User: The target is the EIIA component of an ascorbate-specific phosphotransferase system from Thermoprotei. Where does this 69-residue minibinder sit on it?

Target: MACSYNEIWKAVEERIKVVEVVSDWKEAVILAGKLLQRDNCIEESYIEGMIKTCQELGPYIAIAPGLAIPHARPEEGAQKTCFSILVVRKGVNFGSHNDPVYIVVAFSSPDKKSHLKFLQVLAELFANKGEQIVNSLREAKNTYEALSILRELL

Starting binder: DPELDELIKELFYAVIEAYEKGKTEAWKEAVKFLVKMIAYRPVADDEELKEIKKEAREVIEYLKKVLKQ

Co-folded model of the target and the binder:
């Protein structure tokens, strides 16, 4: 467990952004994806892939109260295993029973094996600590506070 | 795969009901399985799809039993 969470922490590599509000869920996904793109974790096409996947899954992409995990097929432009975290302090609606979403975790992986592994590790984290993560991170006023909070919880 | 997507939908609402009824341990296991289905959806081959669908039906049946209590 601690070893797996450390892998998530390392894969984030300070790709956290705190915003007060976004116009809609698409903007949230784009912002989270741009953090990945900034570090060459993904190509532009992957952001479009994440939007398409969110449209196809609809409400089910928000997998727990306050939390969504946009992702796409590795072949759509993922280069590295990376996570990014967008905190939307006012929340954003994905059209789900789990709205408002405060924490958007975008995920990339270069291959199927890593894709399946890290989404399952993330699922374990959120099943066990998701409420704590959402409640604590939505209070962060900036990236610095968000990183400090995340470090403590992982 | 429309059958997988229907199973995801069914599981999603069972997960919500488990949460609302305070079935914490069942809810945790169901959320992890829901994420597994979503993770497999874009990358699974035909054999993996067959297996995950079979497993999904078992999990949904289990949740329905727990939620009746």
């Amino acid at each position: 467990m601690a070893c797996s969470y450390n892998e998530i922490w390392k894969a984030v590599e300070e790709r956290i952004k705190v915003v007060e509000v976004v116009s809609d869920w698409k903007e949230a996904v784009i912002l989270a994806g741009k953090l990945l793109q900034r570090d060459n974790c993904i190509e532009e096409s992957y952001i479009e892939g994440m939007i398409k996947t969110c449209q196809e899954l609809g409400p089910y992409i928000a997998i727990a109260p306050g939390l969504a995990i946009p992702h796409a097929r590795p072949e759509e432009g993922a280069q590295k295993t990376c996570f990014s975290i967008l905190v939307v302090r006012k929340g954003v609606n994905f059209g789900s029973h789990n709205d408002p979403v405060y924490i958007v975790v975008a995920f990339s992986s270069p291959d199927k094996k890593s894709h399946l592994k890290f989404l399952q590790v993330l699922a374990e984290l959120f099943a066990n600590k998701g409420e704590q993560i959402v409640n604590s991170l939505r209070e962060a006023k900036n990236t610095y506070e968000a990183l400090s909070i995340l470090r403590e919880l992982l | 795969d429309p059958e997988l997507d229907e199973l995801i939908k069914e599981l999603f609402y069972a997960v919500i009901e488990a949460y609302e009824k305070g079935k914490t341990e069942a809810w945790k296991e169901a959320v992890k399985f829901l994420v597994k289905m979503i993770a497999y959806r874009p990358v699974a081959d035909d054999e993996e799809l067959k297996e995950i669908k079979k497993e999904a039906r078992e999990v949904i049946e289990y949740l329905k039993k727990v939620l009746k209590q």

Reply: It covers helical target residues, including Leu57, Tyr60 and a stretch from Lys112 to Ala127, and loop residues such as Ile63, Arg73 and His97. The binder's first two helices supply most contacts. All structures and binding outcomes here are computer predictions, not measurements.

User: In the first trial, would glutamine in place of the binder's Pro42 be expected to raise or lower binding?

Reply: Raise it, by prediction, so this becomes the working design. Proline, in the second helix, rests against target Arg73. Glutamine keeps that contact, reaches His71 and His115, and hydrogen-bonds to Thr53, though nearby backbone hydrogen bonds disappear. Either the new contacts or relief from proline's rigidity could help.

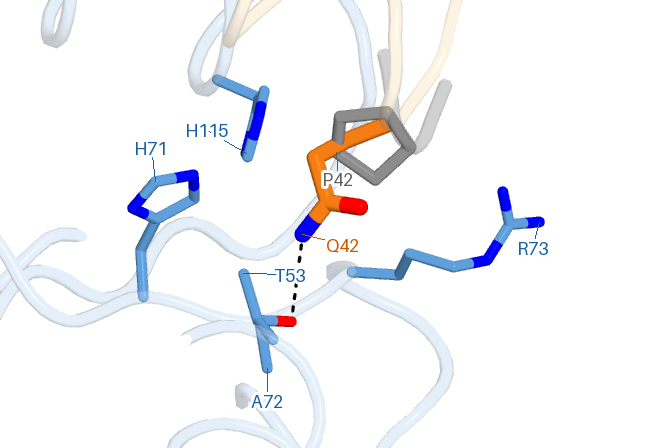
Glutamine (orange) in place of Pro42 (gray), with target Thr53, His71, Arg73 and His115 (blue). Each close-up shows one of several predicted models, with close polar atoms joined by dashes; the text counts only contacts that most of the models share.

User: Does isoleucine in place of Lys32 loosen the binder's predicted hold?

Reply: No, the predicted hold is about the same, and lysine stays. Both side chains lie against target Ala123, Glu124 and Ala127 from the second helix. Isoleucine gives up the salt bridge to Glu124, which therefore seems dispensable.

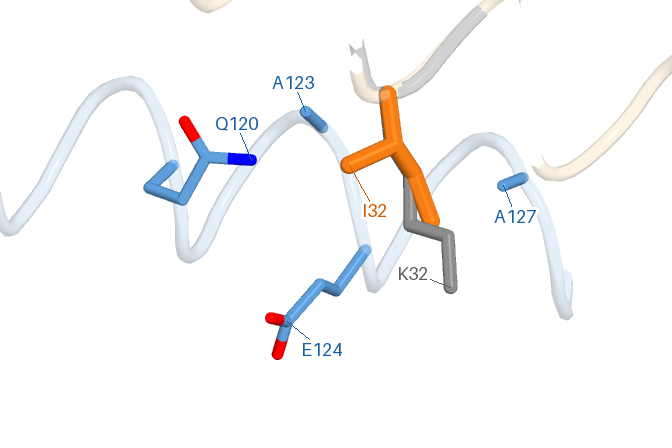
Isoleucine in place of Lys32, with target Ala123, Glu124 and Ala127.

User: Could leucine in place of Phe12, asparagine in place of Ile38 and methionine in place of Gln42 boost the binder's predicted affinity?

Reply: No, they are expected to reduce it sharply and are dropped. Leucine preserves the first helix's packing with target Pro59 and Tyr60. Asparagine largely loses isoleucine's hydrophobic contact with Leu57 and Tyr60, and methionine lacks the Thr53 hydrogen bond. No mutation can be blamed alone.

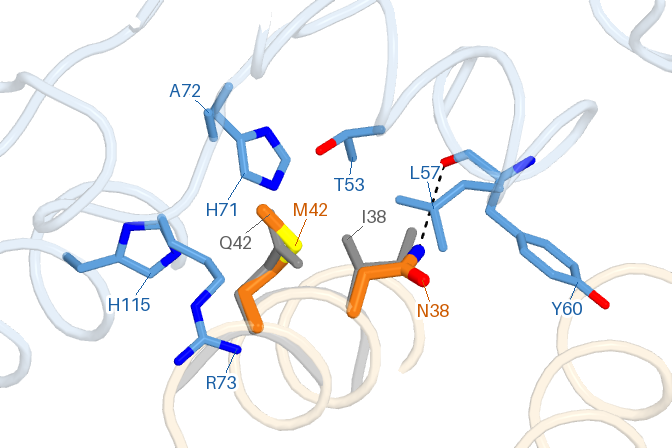
Methionine in place of Gln42 and asparagine in place of Ile38, with target Thr53, Leu57 and Tyr60.

User: Would the binder do better or worse with glutamate in place of Val31, leucine in place of Ala39 and tyrosine in place of Arg41?

Reply: Far worse, by prediction, so the working design stands. In the second helix, Val31 grazes target Ile63, Ala39 meets Leu119, and Arg41 pairs with Glu56. Added charge or bulk might disrupt this face, but the variant cannot be placed reliably.

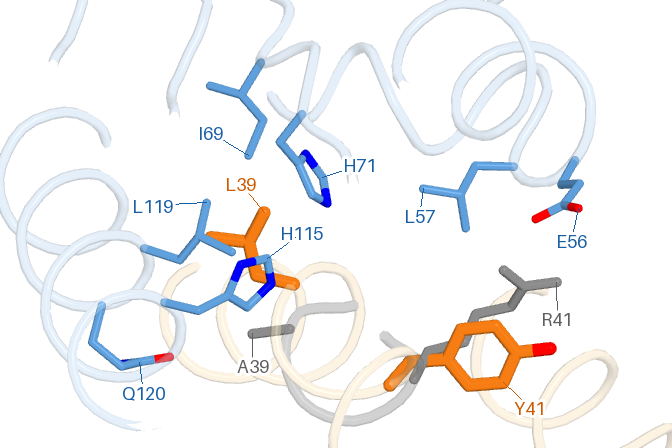
Leucine in place of Ala39 and tyrosine in place of Arg41, overlaid on the earlier pose, with target Glu56, Leu57 and Leu119.

User: With arginine in place of Lys36, how does the binder compare with the working design?

Reply: It is expected to bind comparably, so lysine stays. This second-helix lysine contacts target Gln120, including through a backbone hydrogen bond. Arginine keeps the charge but only brushes Gln120, suggesting that contact matters little.

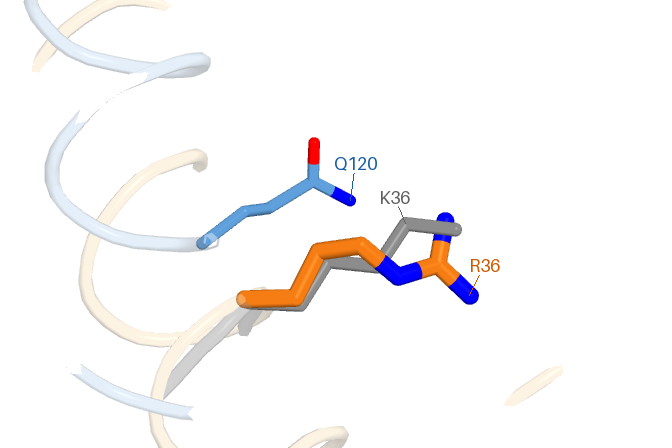
Arginine in place of Lys36, with target Gln120.

User: Would glycine in place of the binder's Gln42 raise or lower predicted binding?

Reply: Neither, most likely, and glutamine remains. Glycine loses the bond to target Thr53 and the histidine packing, while binder Ala39 regains a backbone hydrogen bond to His115. Since glycine has no side chain, the earlier gain may owe much to removing proline.

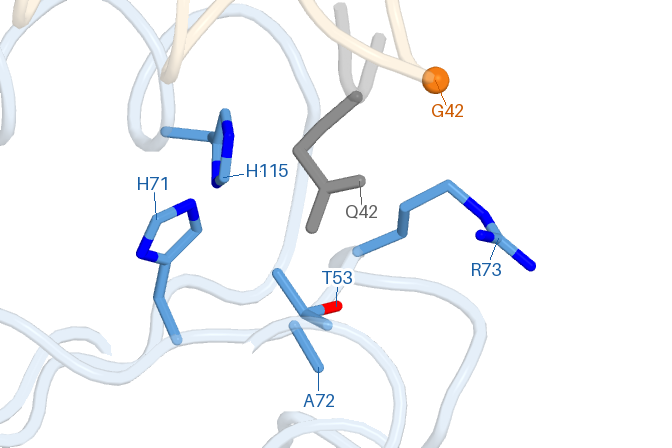
Glycine in place of Gln42, with target Thr53, His71, Arg73 and His115.

User: Do methionine in place of Tyr19, histidine in place of Lys36 and glutamate in place of Ala44 weaken the binder's modelled hold?

Reply: Yes, the predicted hold is greatly reduced, and none is kept. Beforehand, first-helix Tyr19 lies against target Pro65, Lys36 meets Gln120, and loop residue Ala44 skims Lys112. Aromatic rings often pack well against proline, but without a trustworthy pose for the variant, the cause remains open.

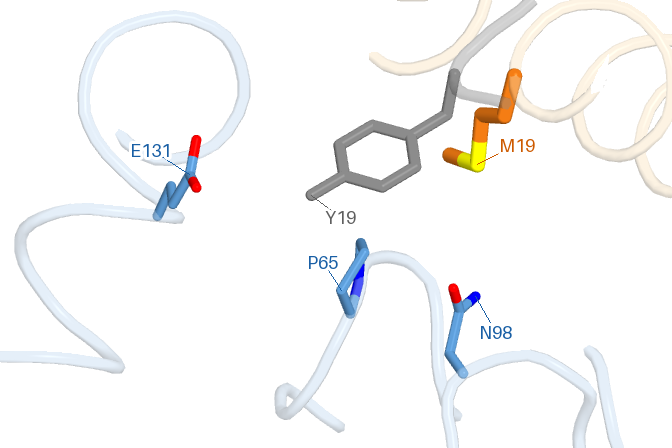
Methionine in place of Tyr19, with target Pro65, Asn98 and Glu131.

User: Could tryptophan in place of Tyr40 boost the binder's computed affinity?

Reply: No, predicted binding stays level, and tyrosine is retained. Either ring covers target Leu116 from the second helix. The larger tryptophan also reaches Lys112, but binder Asp45 loses its salt bridge to that lysine, perhaps offsetting any gain.

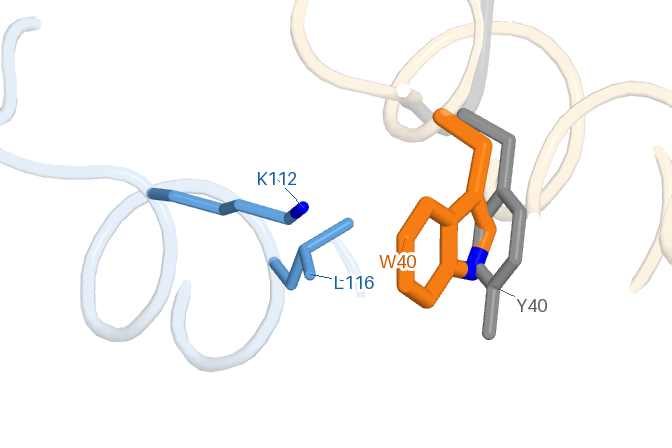
Tryptophan in place of Tyr40, with target Lys112 and Leu116.

User: Would the binder do better or worse with alanine in place of Lys9, tyrosine in place of Phe12 and glycine in place of Ala44?

Reply: Better, by prediction, and all three enter the working design. Tyrosine keeps phenylalanine's packing with target Pro59 and Tyr60, and its hydroxyl allows hydrogen bonds to Ser96 and His97. Alanine mostly lets go of Tyr60, while glycine, like its predecessor, hardly reaches Lys112. Binder Gln42 now hydrogen-bonds to His71 and His115. Tyrosine is a plausible contributor, but this trial does not isolate it.

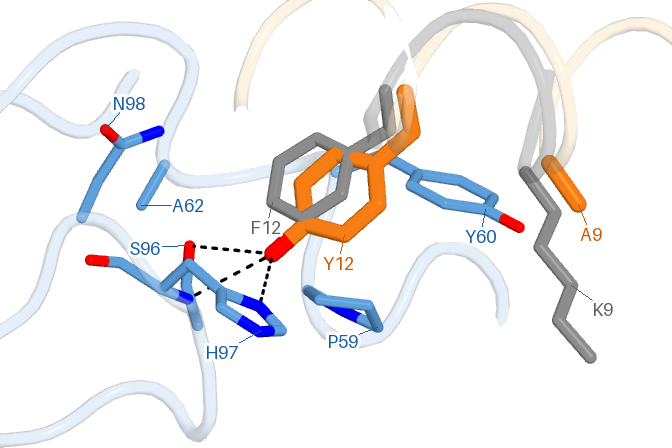
Tyrosine in place of Phe12 and alanine in place of Lys9, with target Pro59, Tyr60, Ser96 and His97.

User: With glutamine in place of Lys32, leucine in place of Gln42 and leucine in place of Val43, how does the binder compare?

Reply: It is predicted to bind worse, so the set is discarded. Gln32 still meets target Ala123 and Glu124, and Leu43 adds contact with Arg73. Leu42 cannot reproduce glutamine's hydrogen bonds to the histidines, a possible cost that is hard to separate from the other mutations.

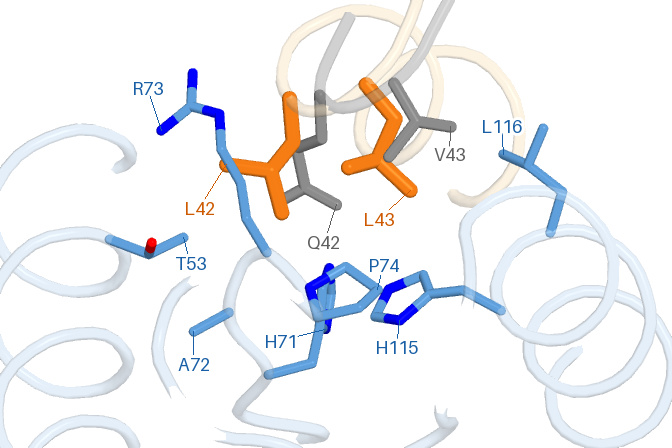
Leucine in place of both Val43 and Gln42, with target His71, Arg73, His115 and Leu116.

User: In this working design, would isoleucine in place of Lys32 be expected to raise or lower binding?

Reply: Neither; predicted binding is about the same, and lysine stays. Isoleucine keeps the contacts with target Ala123 and Glu124 and adds Ala127. Again, packing seems sufficient here without a positive charge.

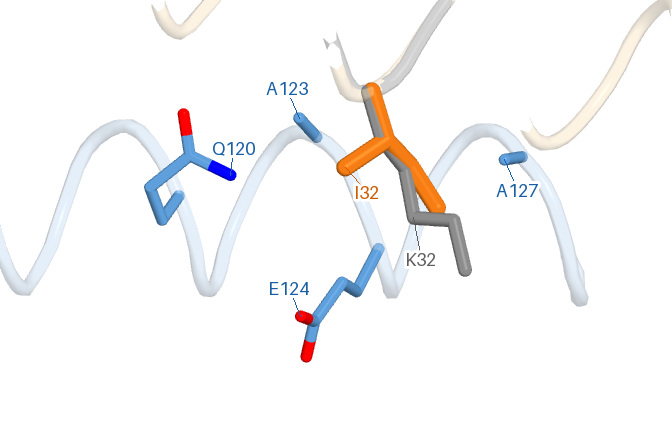
Isoleucine in place of Lys32, with target Gln120, Ala123, Glu124 and Ala127.

User: Is valine in place of Ile16 expected to loosen the binder's hold?

Reply: No, the modelled hold is unaffected, and isoleucine remains. Valine is one carbon smaller but still reaches target His97 from the first helix, so that carbon appears unnecessary.

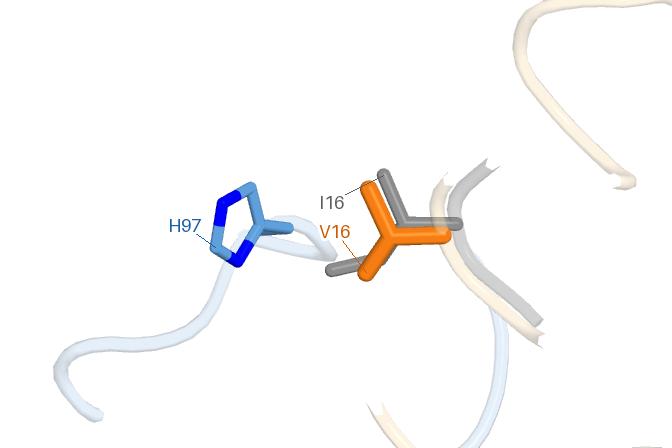
Valine in place of Ile16, with target His97.

User: Could arginine in place of Gln42 boost the binder's modelled affinity?

Reply: No, it is predicted to reduce binding severely and is rejected. Arginine trades the hydrogen bonds with target His71 and His115 for salt bridges to Glu56 and Glu76. A long, positive side chain may fit poorly beside Arg73 and the histidines, even when its tip finds acidic partners.

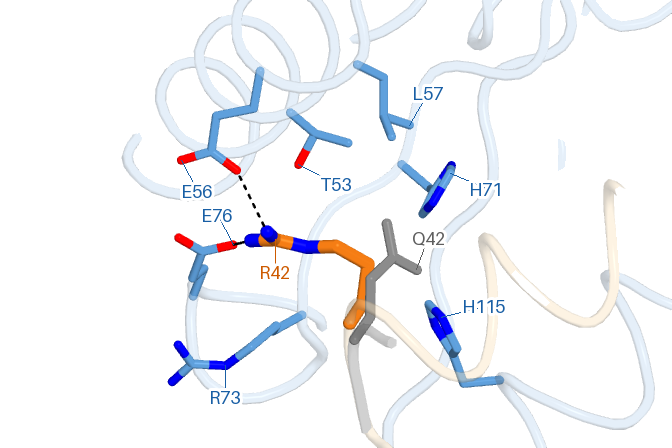
Arginine in place of Gln42, with target Glu56, His71, Arg73, Glu76 and His115.

User: Would the binder do better or worse with threonine in place of Asp45?

Reply: Neither, it is expected to be similar, so aspartate stays. Neutral threonine loses this loop position's salt bridge to target Lys112. Binder Glu48 also pairs with that lysine, which may cushion the loss.

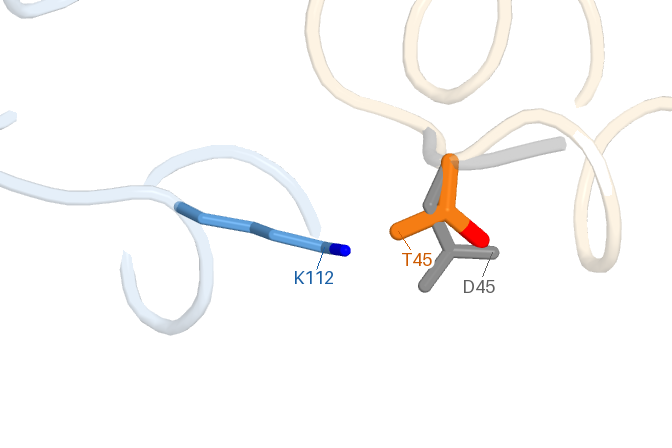
Threonine in place of Asp45, with target Lys112.

User: With isoleucine in place of Gln42, how does the binder compare?

Reply: It is expected to bind worse, and glutamine is kept. Isoleucine fits against target Thr53, His71, Ala72 and Arg73 but forfeits the histidine hydrogen bonds. Branched, nonpolar bulk seems a poor match for this polar patch.

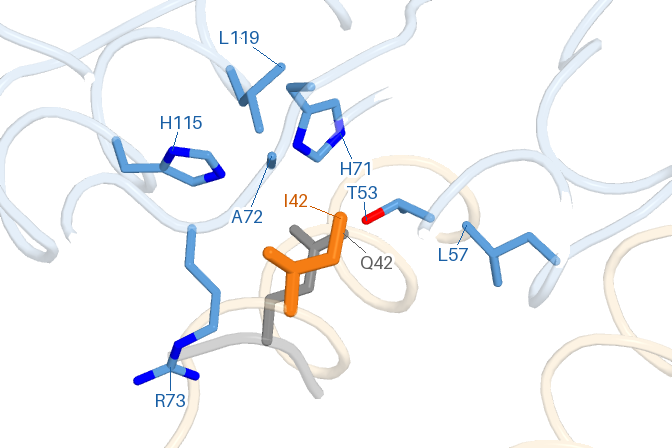
Isoleucine in place of Gln42, with target Thr53, His71, Arg73 and His115.

User: Would restoring proline in place of the binder's Gln42 raise or lower predicted binding?

Reply: Lower it greatly, by prediction, so glutamine stays. Proline retains contact with target Arg73 but bonds to neither histidine. It also lacks a backbone amide hydrogen and constrains the helix, which could explain why it fares poorly where glycine, in the earlier working design, is tolerated.

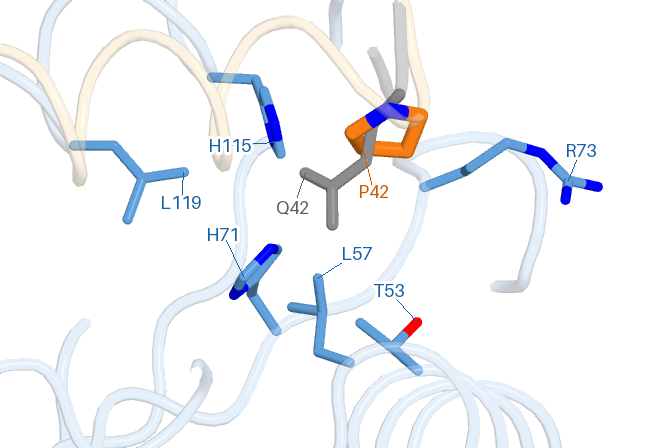
Proline in place of Gln42, with target His71, Arg73 and His115.

User: Does tyrosine in place of Ala39 weaken the binder's computed hold?

Reply: Yes, the predicted hold falls steeply, and alanine remains. Alanine sits against target Leu119. Tyrosine adds Leu116 and hydrogen-bonds to His115 and the Lys112 backbone, yet binder Tyr12 loses contacts with His97, and binder Trp27 leaves Ala64. The large ring may wedge the surfaces apart despite its local gains.

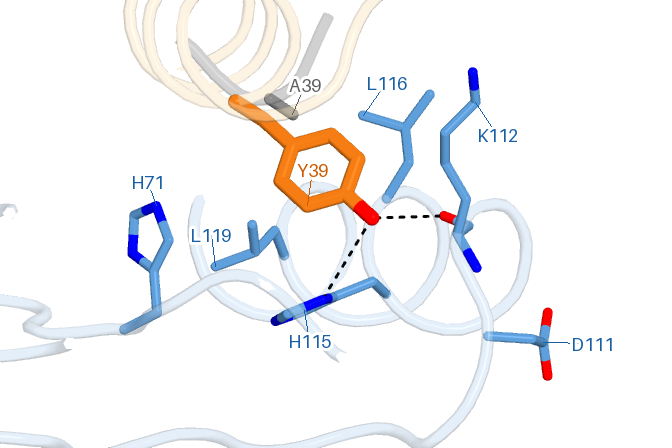
Tyrosine in place of Ala39, with target Lys112, His115, Leu116 and Leu119.

User: Would the binder do better or worse with leucine in place of Asp5, arginine in place of Lys32 and glycine in place of Arg41?

Reply: Worse, by prediction, and none is adopted. First-helix position 5 only grazes target Tyr60 either way. Arg32 forms a salt bridge with Glu124 but leaves Ala123, and Gly41 loses faint contacts with Glu56 and Leu57. Glycine might destabilize the helix; the contacts give no clear explanation.

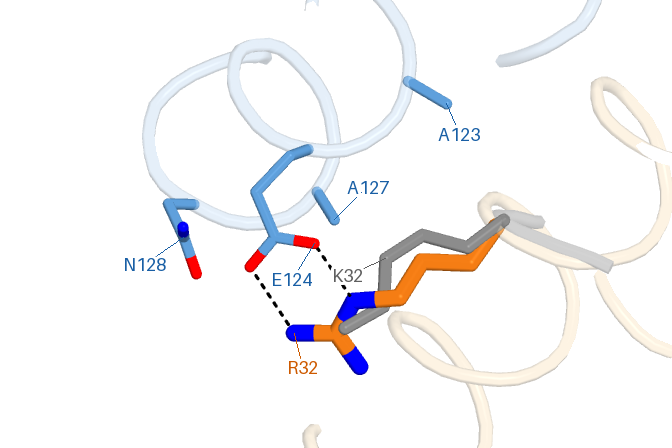
Arginine in place of Lys32, with target Ala123, Glu124 and Ala127.

User: Which design is best overall?

Reply: The one with alanine in place of Lys9, tyrosine in place of Phe12, glutamine in place of Pro42 and glycine in place of Ala44. It is predicted to bind far better than the start, with a confidently modelled interface.

Final binder: DPELDELIAELYYAVIEAYEKGKTEAWKEAVKFLVKMIAYRQVGDDEELKEIKKEAREVIEYLKKVLKQ

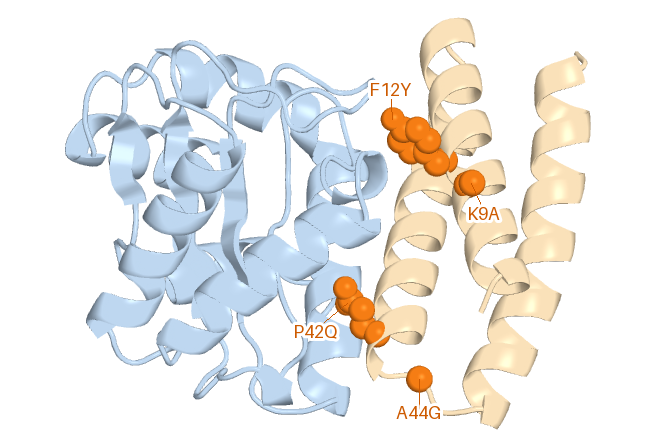
The final complex, with the target pale blue, the binder pale orange and the mutated side chains as orange spheres.

User: What does this target want from a binder?

Reply: The predictions favor a hydrophobic second-helix face, with binder Val35, Ile38, Ala39, Tyr40 and Val43 covering target Leu57, Ile63, Leu116 and Leu119. From the first helix, Ile8 and Tyr19 meet target Tyr60 and Pro65, while Tyr12 combines aromatic packing with hydrogen bonds to Ser96 and His97, though its benefit is never isolated.

At binder position 42, they favor neutral, polar glutamine facing the target's histidines, although glycine is tolerated in an earlier design. Positions 16, 32, 36, 40 and 45 accept the single mutations tried. The predictions argue against proline, arginine or isoleucine at 42, and for keeping position 39 small.